Tuning a nanobody against an AraC/XylS-type domain

The target is an HTH AraC/XylS-type domain-containing protein from Eubacteriales: MRVKTAKQLLASSALTVTEIAGLLGFSSSQHFAASFKLYEGKTPTQYRCFAKEQNGLHNGKGRAARSRE

The starting binder is a nanobody, numbered sequentially rather than by an antibody scheme: QVQLQESGGGLVQAGDSLRLSCTTSGSTSGITIVGWFRQAPGEEREFGASISWDGATYYADSVKGRFTISRDNAKNTVYLQMNSLKAEDTAVYYCAAVQQLTLFGGPVELYWGQGTQVTVSS

The site spans two target helices and their neighboring loops. Target Leu23 meets binder Ile33, Phe37, Phe47 and Ser50, while the CDR3 loop reaches target Gln8, Leu9 and Leu15. Binder Arg45 forms a salt bridge with target Glu19. All structures and binding changes here are computed, not measured.

With L110K, the binder likely ranks far below the starting design, our first incumbent. Leu110 in CDR3 rests against target Leu15, and with lysine the model finds no reliable pose. A charge probably suits this greasy contact poorly.

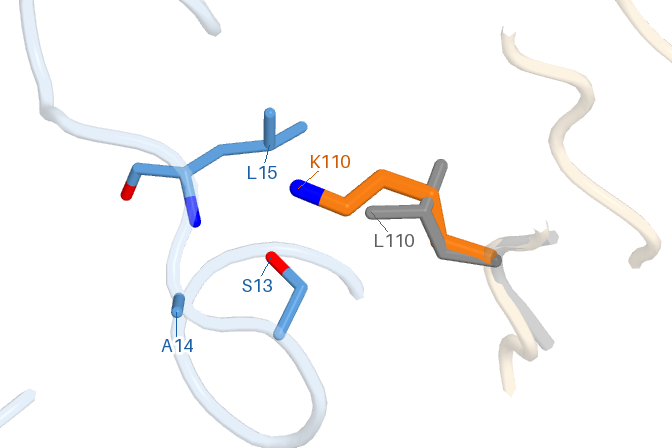
L110K beside target Ser13, Ala14 and Leu15, with the old side chain gray, the new one orange and the target blue. Only one of the repeated predictions is pictured each time, with dashes for its possible hydrogen bonds; the text goes by what most predictions agree on, which may be fewer bonds.

Carrying F104W, the complex appears about as stable as the incumbent, which stays. Neither ring at this CDR3 position makes lasting contact with the target.

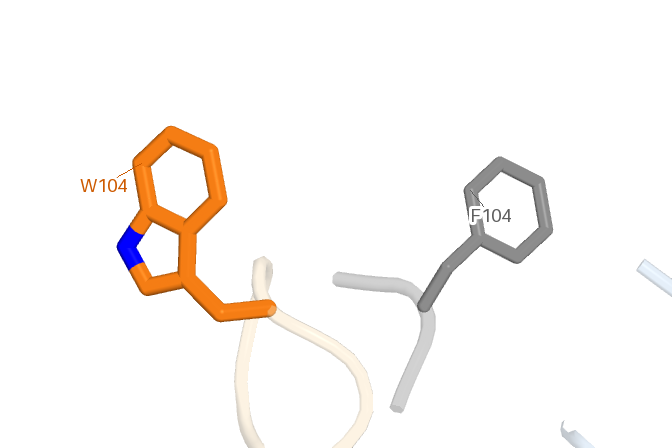
F104W, with no target residue close enough to draw.

In this model, Y58R, Q100L and F104Y leave the binder far worse at binding. Tyr58 in CDR2 lies against target Leu24 and Gly25, while Gln100 in CDR3 grazes target Thr5. The variant has no dependable pose, and no single mutation can be blamed.

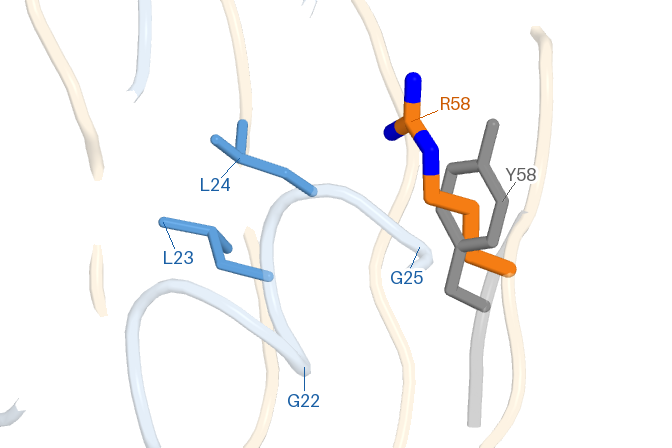
Y58R near target Leu24 and Gly25.

With S50P, G106R and V108L, the binder likely ranks far below the incumbent, and its placement is uncertain. Proline removes the CDR2 hydroxyl that hydrogen bonds to target Leu23's backbone, and the other two add bulk near target Gln8. Any of these could matter.

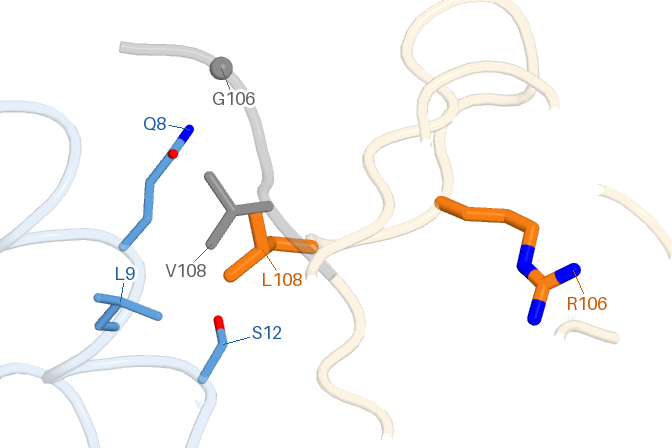
V108L and G106R near target Gln8, Leu9 and Ser12.

Carrying I33L, the complex appears less stable in the prediction. Ile33 in CDR1 presses on target Leu23, whereas leucine only brushes Leu23 and Leu24. The two side chains are the same size, so shape seems to count.

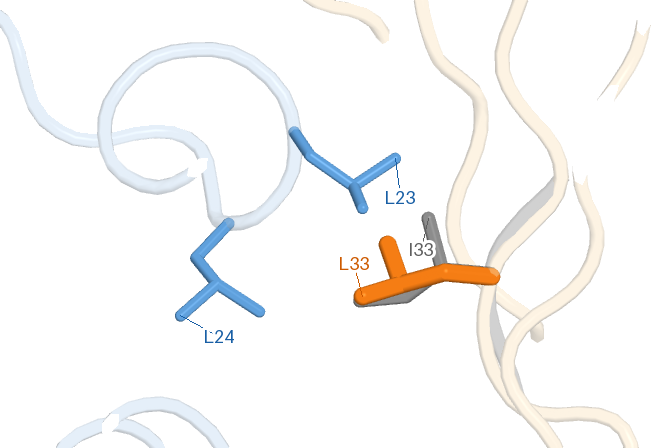
I33L beside target Leu23 and Leu24.

In this model, G105S leaves binding no better or worse and is not kept. The backbone hydrogen bond to target Gln8 passes from binder Gly105 to Gly106, which may compensate.

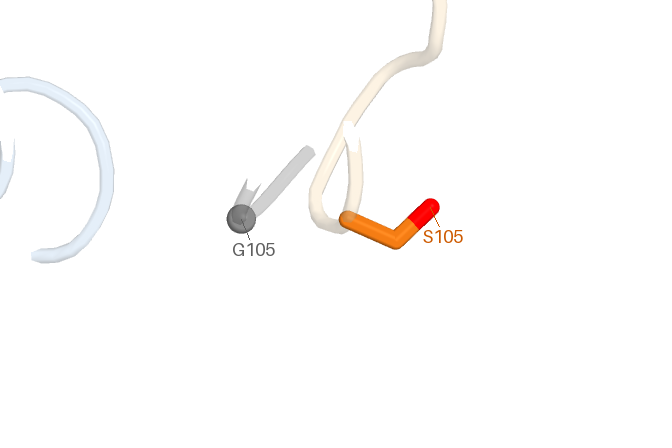
G105S, with no target residue within drawing range.

With V108Y, the binder likely ranks below the incumbent. Val108 in CDR3 nestles against target Gln8 and Leu9, and its backbone bonds to target Ser12. The variant cannot be placed confidently, perhaps because the ring is too large.

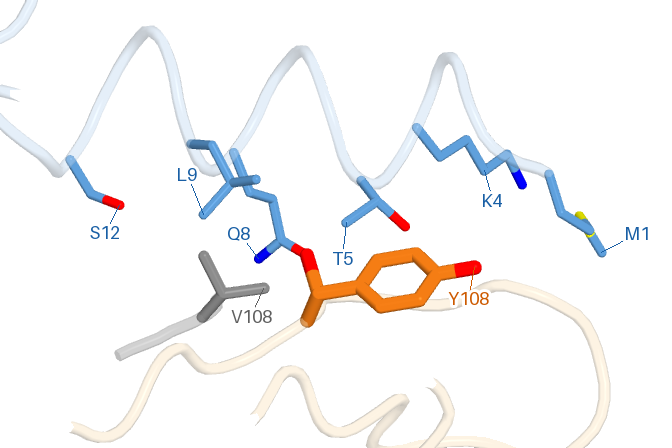
V108Y near target Gln8, Leu9 and Ser12.

Carrying I33G, the modelled complex appears far less stable and has no convincing arrangement. Glycine leaves no side chain to cover target Leu23, which may explain why it fares worse than leucine.

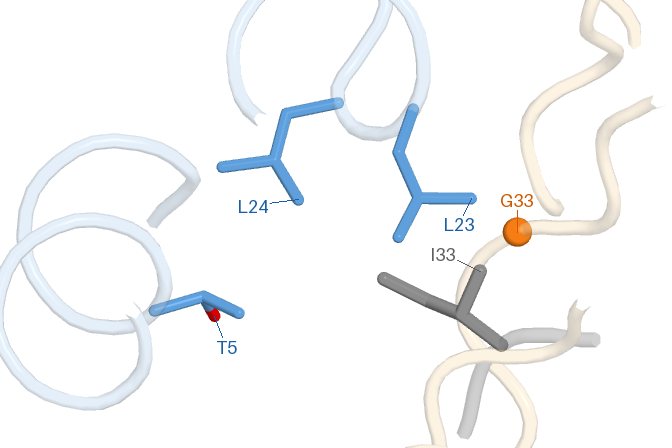
I33G near target Thr5, Leu23 and Leu24.

In this model, G35M makes binding far worse. Gly35 in CDR1 sits just within reach of target Leu23, and the variant yields no trustworthy pose. Methionine plausibly fills space that this leucine needs.

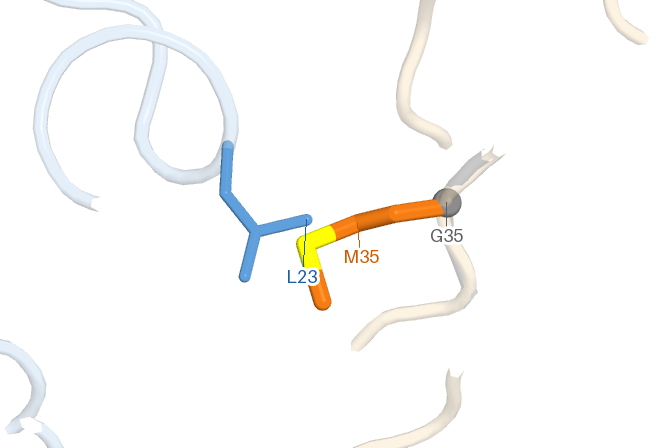
G35M beside target Leu23.

With V98A, F104M and P107H, the binder likely falls far below the incumbent. These CDR3 mutations shorten a side chain resting on target Leu9 and replace a rigid proline near target Gln8. Without a reliable pose, the cause stays open.

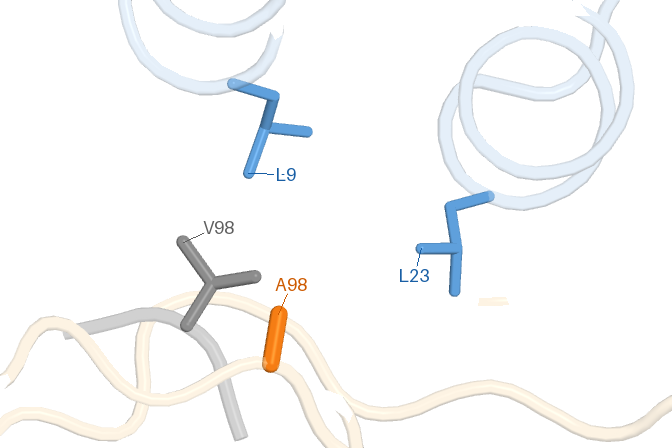
V98A near target Leu9 and Leu23.

Carrying S50N, Y58R and G106S, the complex is predicted to be far less stable, with no settled pose. Two CDR2 contacts along target Leu23 to Gly25 change at once. Y58R has now appeared in two large losses, though never alone.

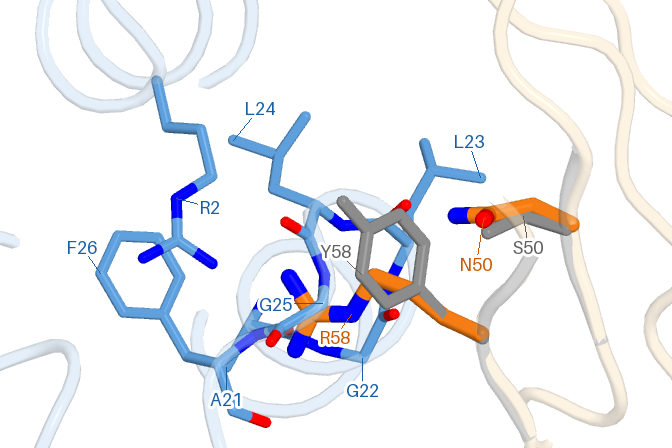
Y58R and S50N near target Gly22, Leu23, Leu24 and Gly25.

In this model, F104Q and E109Y improve binding, and the variant becomes the incumbent. In CDR3, Gln104 just reaches target Lys4, and Tyr109, like the glutamate before it, has no consistent partner. The contacts do not explain the gain.

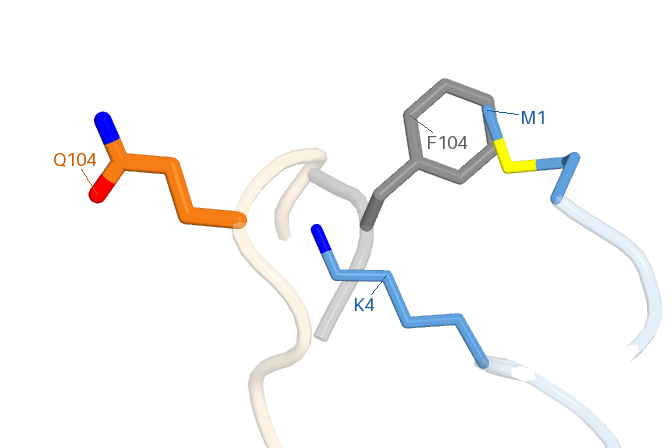
F104Q near target Met1 and Lys4.

With L110I, the binder likely ranks below this new incumbent. Isoleucine keeps target Leu15 and adds Ser13, and binder Gln100 gains a hydrogen bond to target Gln8. However, binder Phe37 loses its contact with Leu15, and binder Gly105 its bond to Gln8. Branching nearer the backbone may unsettle the surrounding fit.

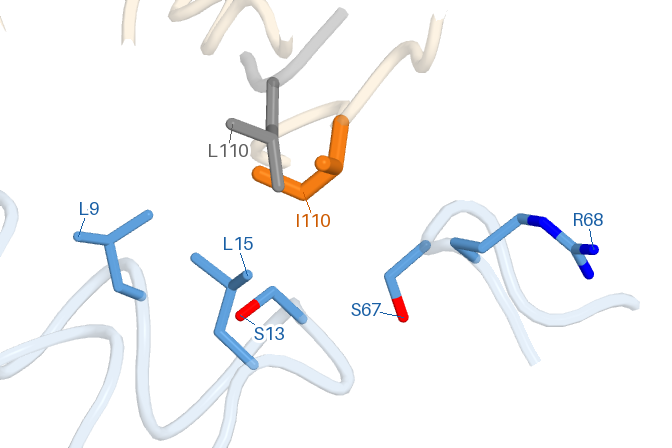
L110I beside target Ser13 and Leu15.

Carrying S50I and G105S, the modelled complex appears far less stable, and its geometry is unresolved. G105S alone is neutral in the starting design, so suspicion falls on S50I, which trades a small hydrogen bond donor for bulk beside target Leu23.

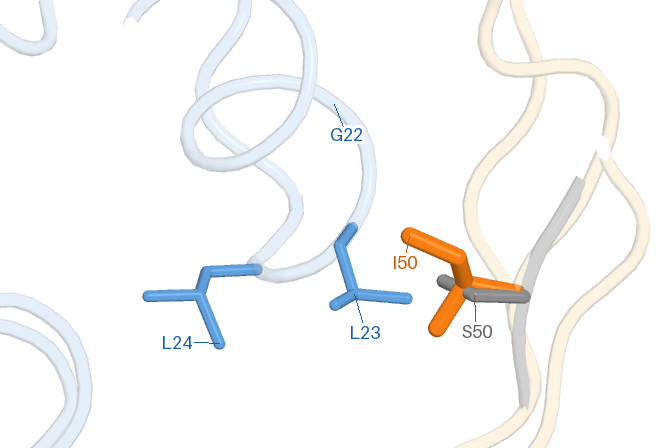
S50I near target Gly22, Leu23 and Leu24.

In this model, V108T leaves binding about the same, so valine stays. Threonine hydrogen bonds to target Gln8 but gives up target Leu9, and binder Gly105 loses its own bond to Gln8. With a side chain of similar shape, the gains and losses may cancel.

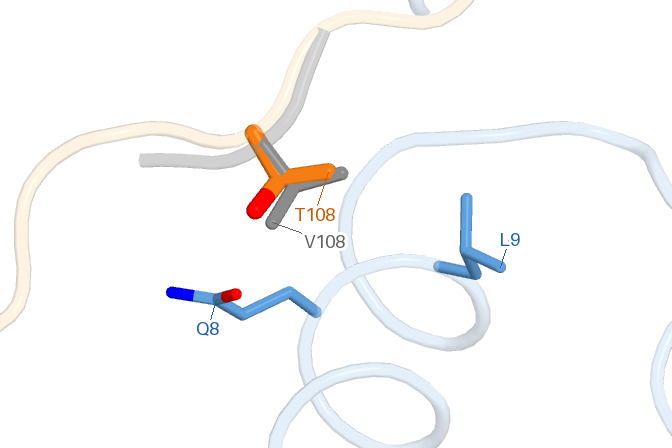
V108T beside target Gln8 and Leu9.

With Y58N, the binder likely ranks above the incumbent, and it takes over. Asparagine gives up the ring's contact with target Leu24, keeps Gly25 and hydrogen bonds to the backbone of Gly22. The pose shifts: binder Ile33 gains target Leu24, binder Ser50 also bonds to Gly22, and binder Val98 reaches target Leu23. A short amide seems to suit this exposed backbone and may let the binder settle more snugly.

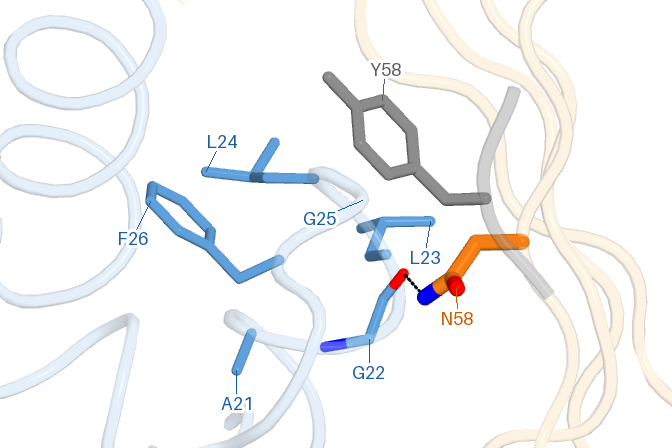
Y58N near target Gly22, Leu24 and Gly25.

Carrying Q100E, G106L and P107T, the complex is predicted to be more stable, and all three are kept. Binder Glu100 retains a hydrogen bond to target Thr5, with less packing. Where binder Gly106 only grazed target Gln8, leucine bonds to it through the backbone and leans on target Lys4, whose long stem offers nonpolar surface. Binder Thr107 skims target Gln8 and Ala64. The leucine's contacts are suggestive, but no variant isolates them.

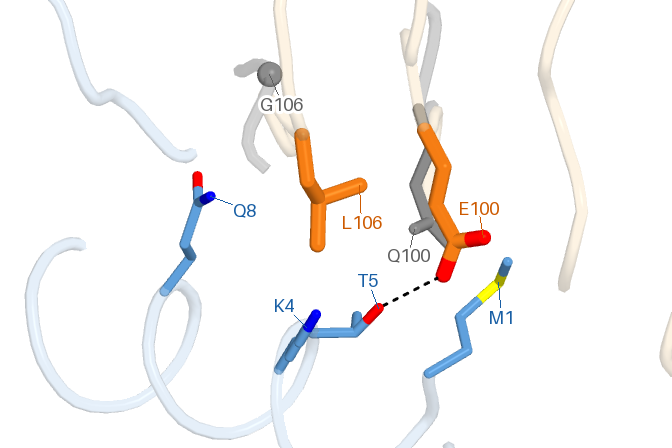
G106L and Q100E near target Lys4, Thr5 and Gln8.

In this model, V108I, Y109L and Y111D leave the binder worse at binding, and they are dropped. Binder Ile108 keeps valine's contacts with target Thr5, Gln8 and Leu9 but loses a backbone hydrogen bond to target Ala65. Binder Tyr109 by now rests on target Arg66, which leucine only brushes. Binder Asp111 gains a salt bridge to target Arg68, apparently too little to compensate.

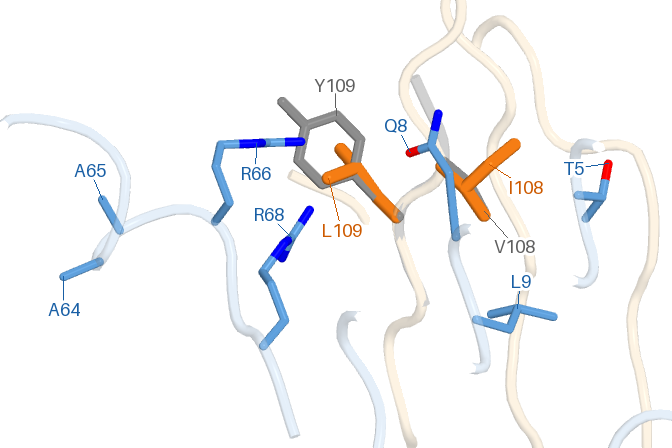
V108I and Y109L near target Gln8, Ala65, Arg66 and Arg68.

The best design carries Y58N, Q100E, F104Q, G106L, P107T and E109Y. It has a confidently modelled interface and is predicted to bind far better than the start: QVQLQESGGGLVQAGDSLRLSCTTSGSTSGITIVGWFRQAPGEEREFGASISWDGATNYADSVKGRFTISRDNAKNTVYLQMNSLKAEDTAVYYCAAVQELTLQGLTVYLYWGQGTQVTVSS

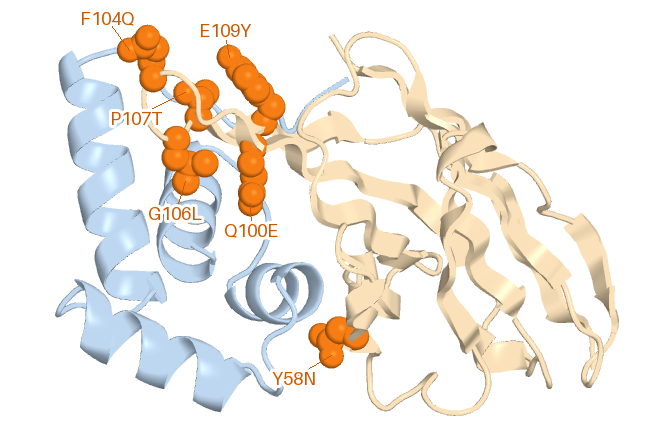
The final complex, with the target pale blue, the binder pale orange and the changed side chains as orange spheres.

The predictions favor a close hydrophobic fit around target Leu23, built from binder Ile33, Phe37, Phe47 and Val98, with little Gly35 leaving room. Binder Leu110 and Trp112 cover target Leu15, and binder Arg45 pairs with target Glu19. The target backbone at Gly22 and Leu23 suits compact hydrogen bond donors, here binder Ser50 and Asn58.

In CDR3, they favor a valine-sized side chain at 108. The best design also lays binder Leu106 and Tyr109 against target Lys4 and Arg66, and pairs its backbone with target Ala65 and Arg66, though those contributions are not separately tested. The changes to avoid in the binder are lysine at 110, bulk at 35 and probably 50, a large ring at 108, and the loss of the side chain at 33. Even exchanging leucine and isoleucine at 33 or 110 weakens predicted binding.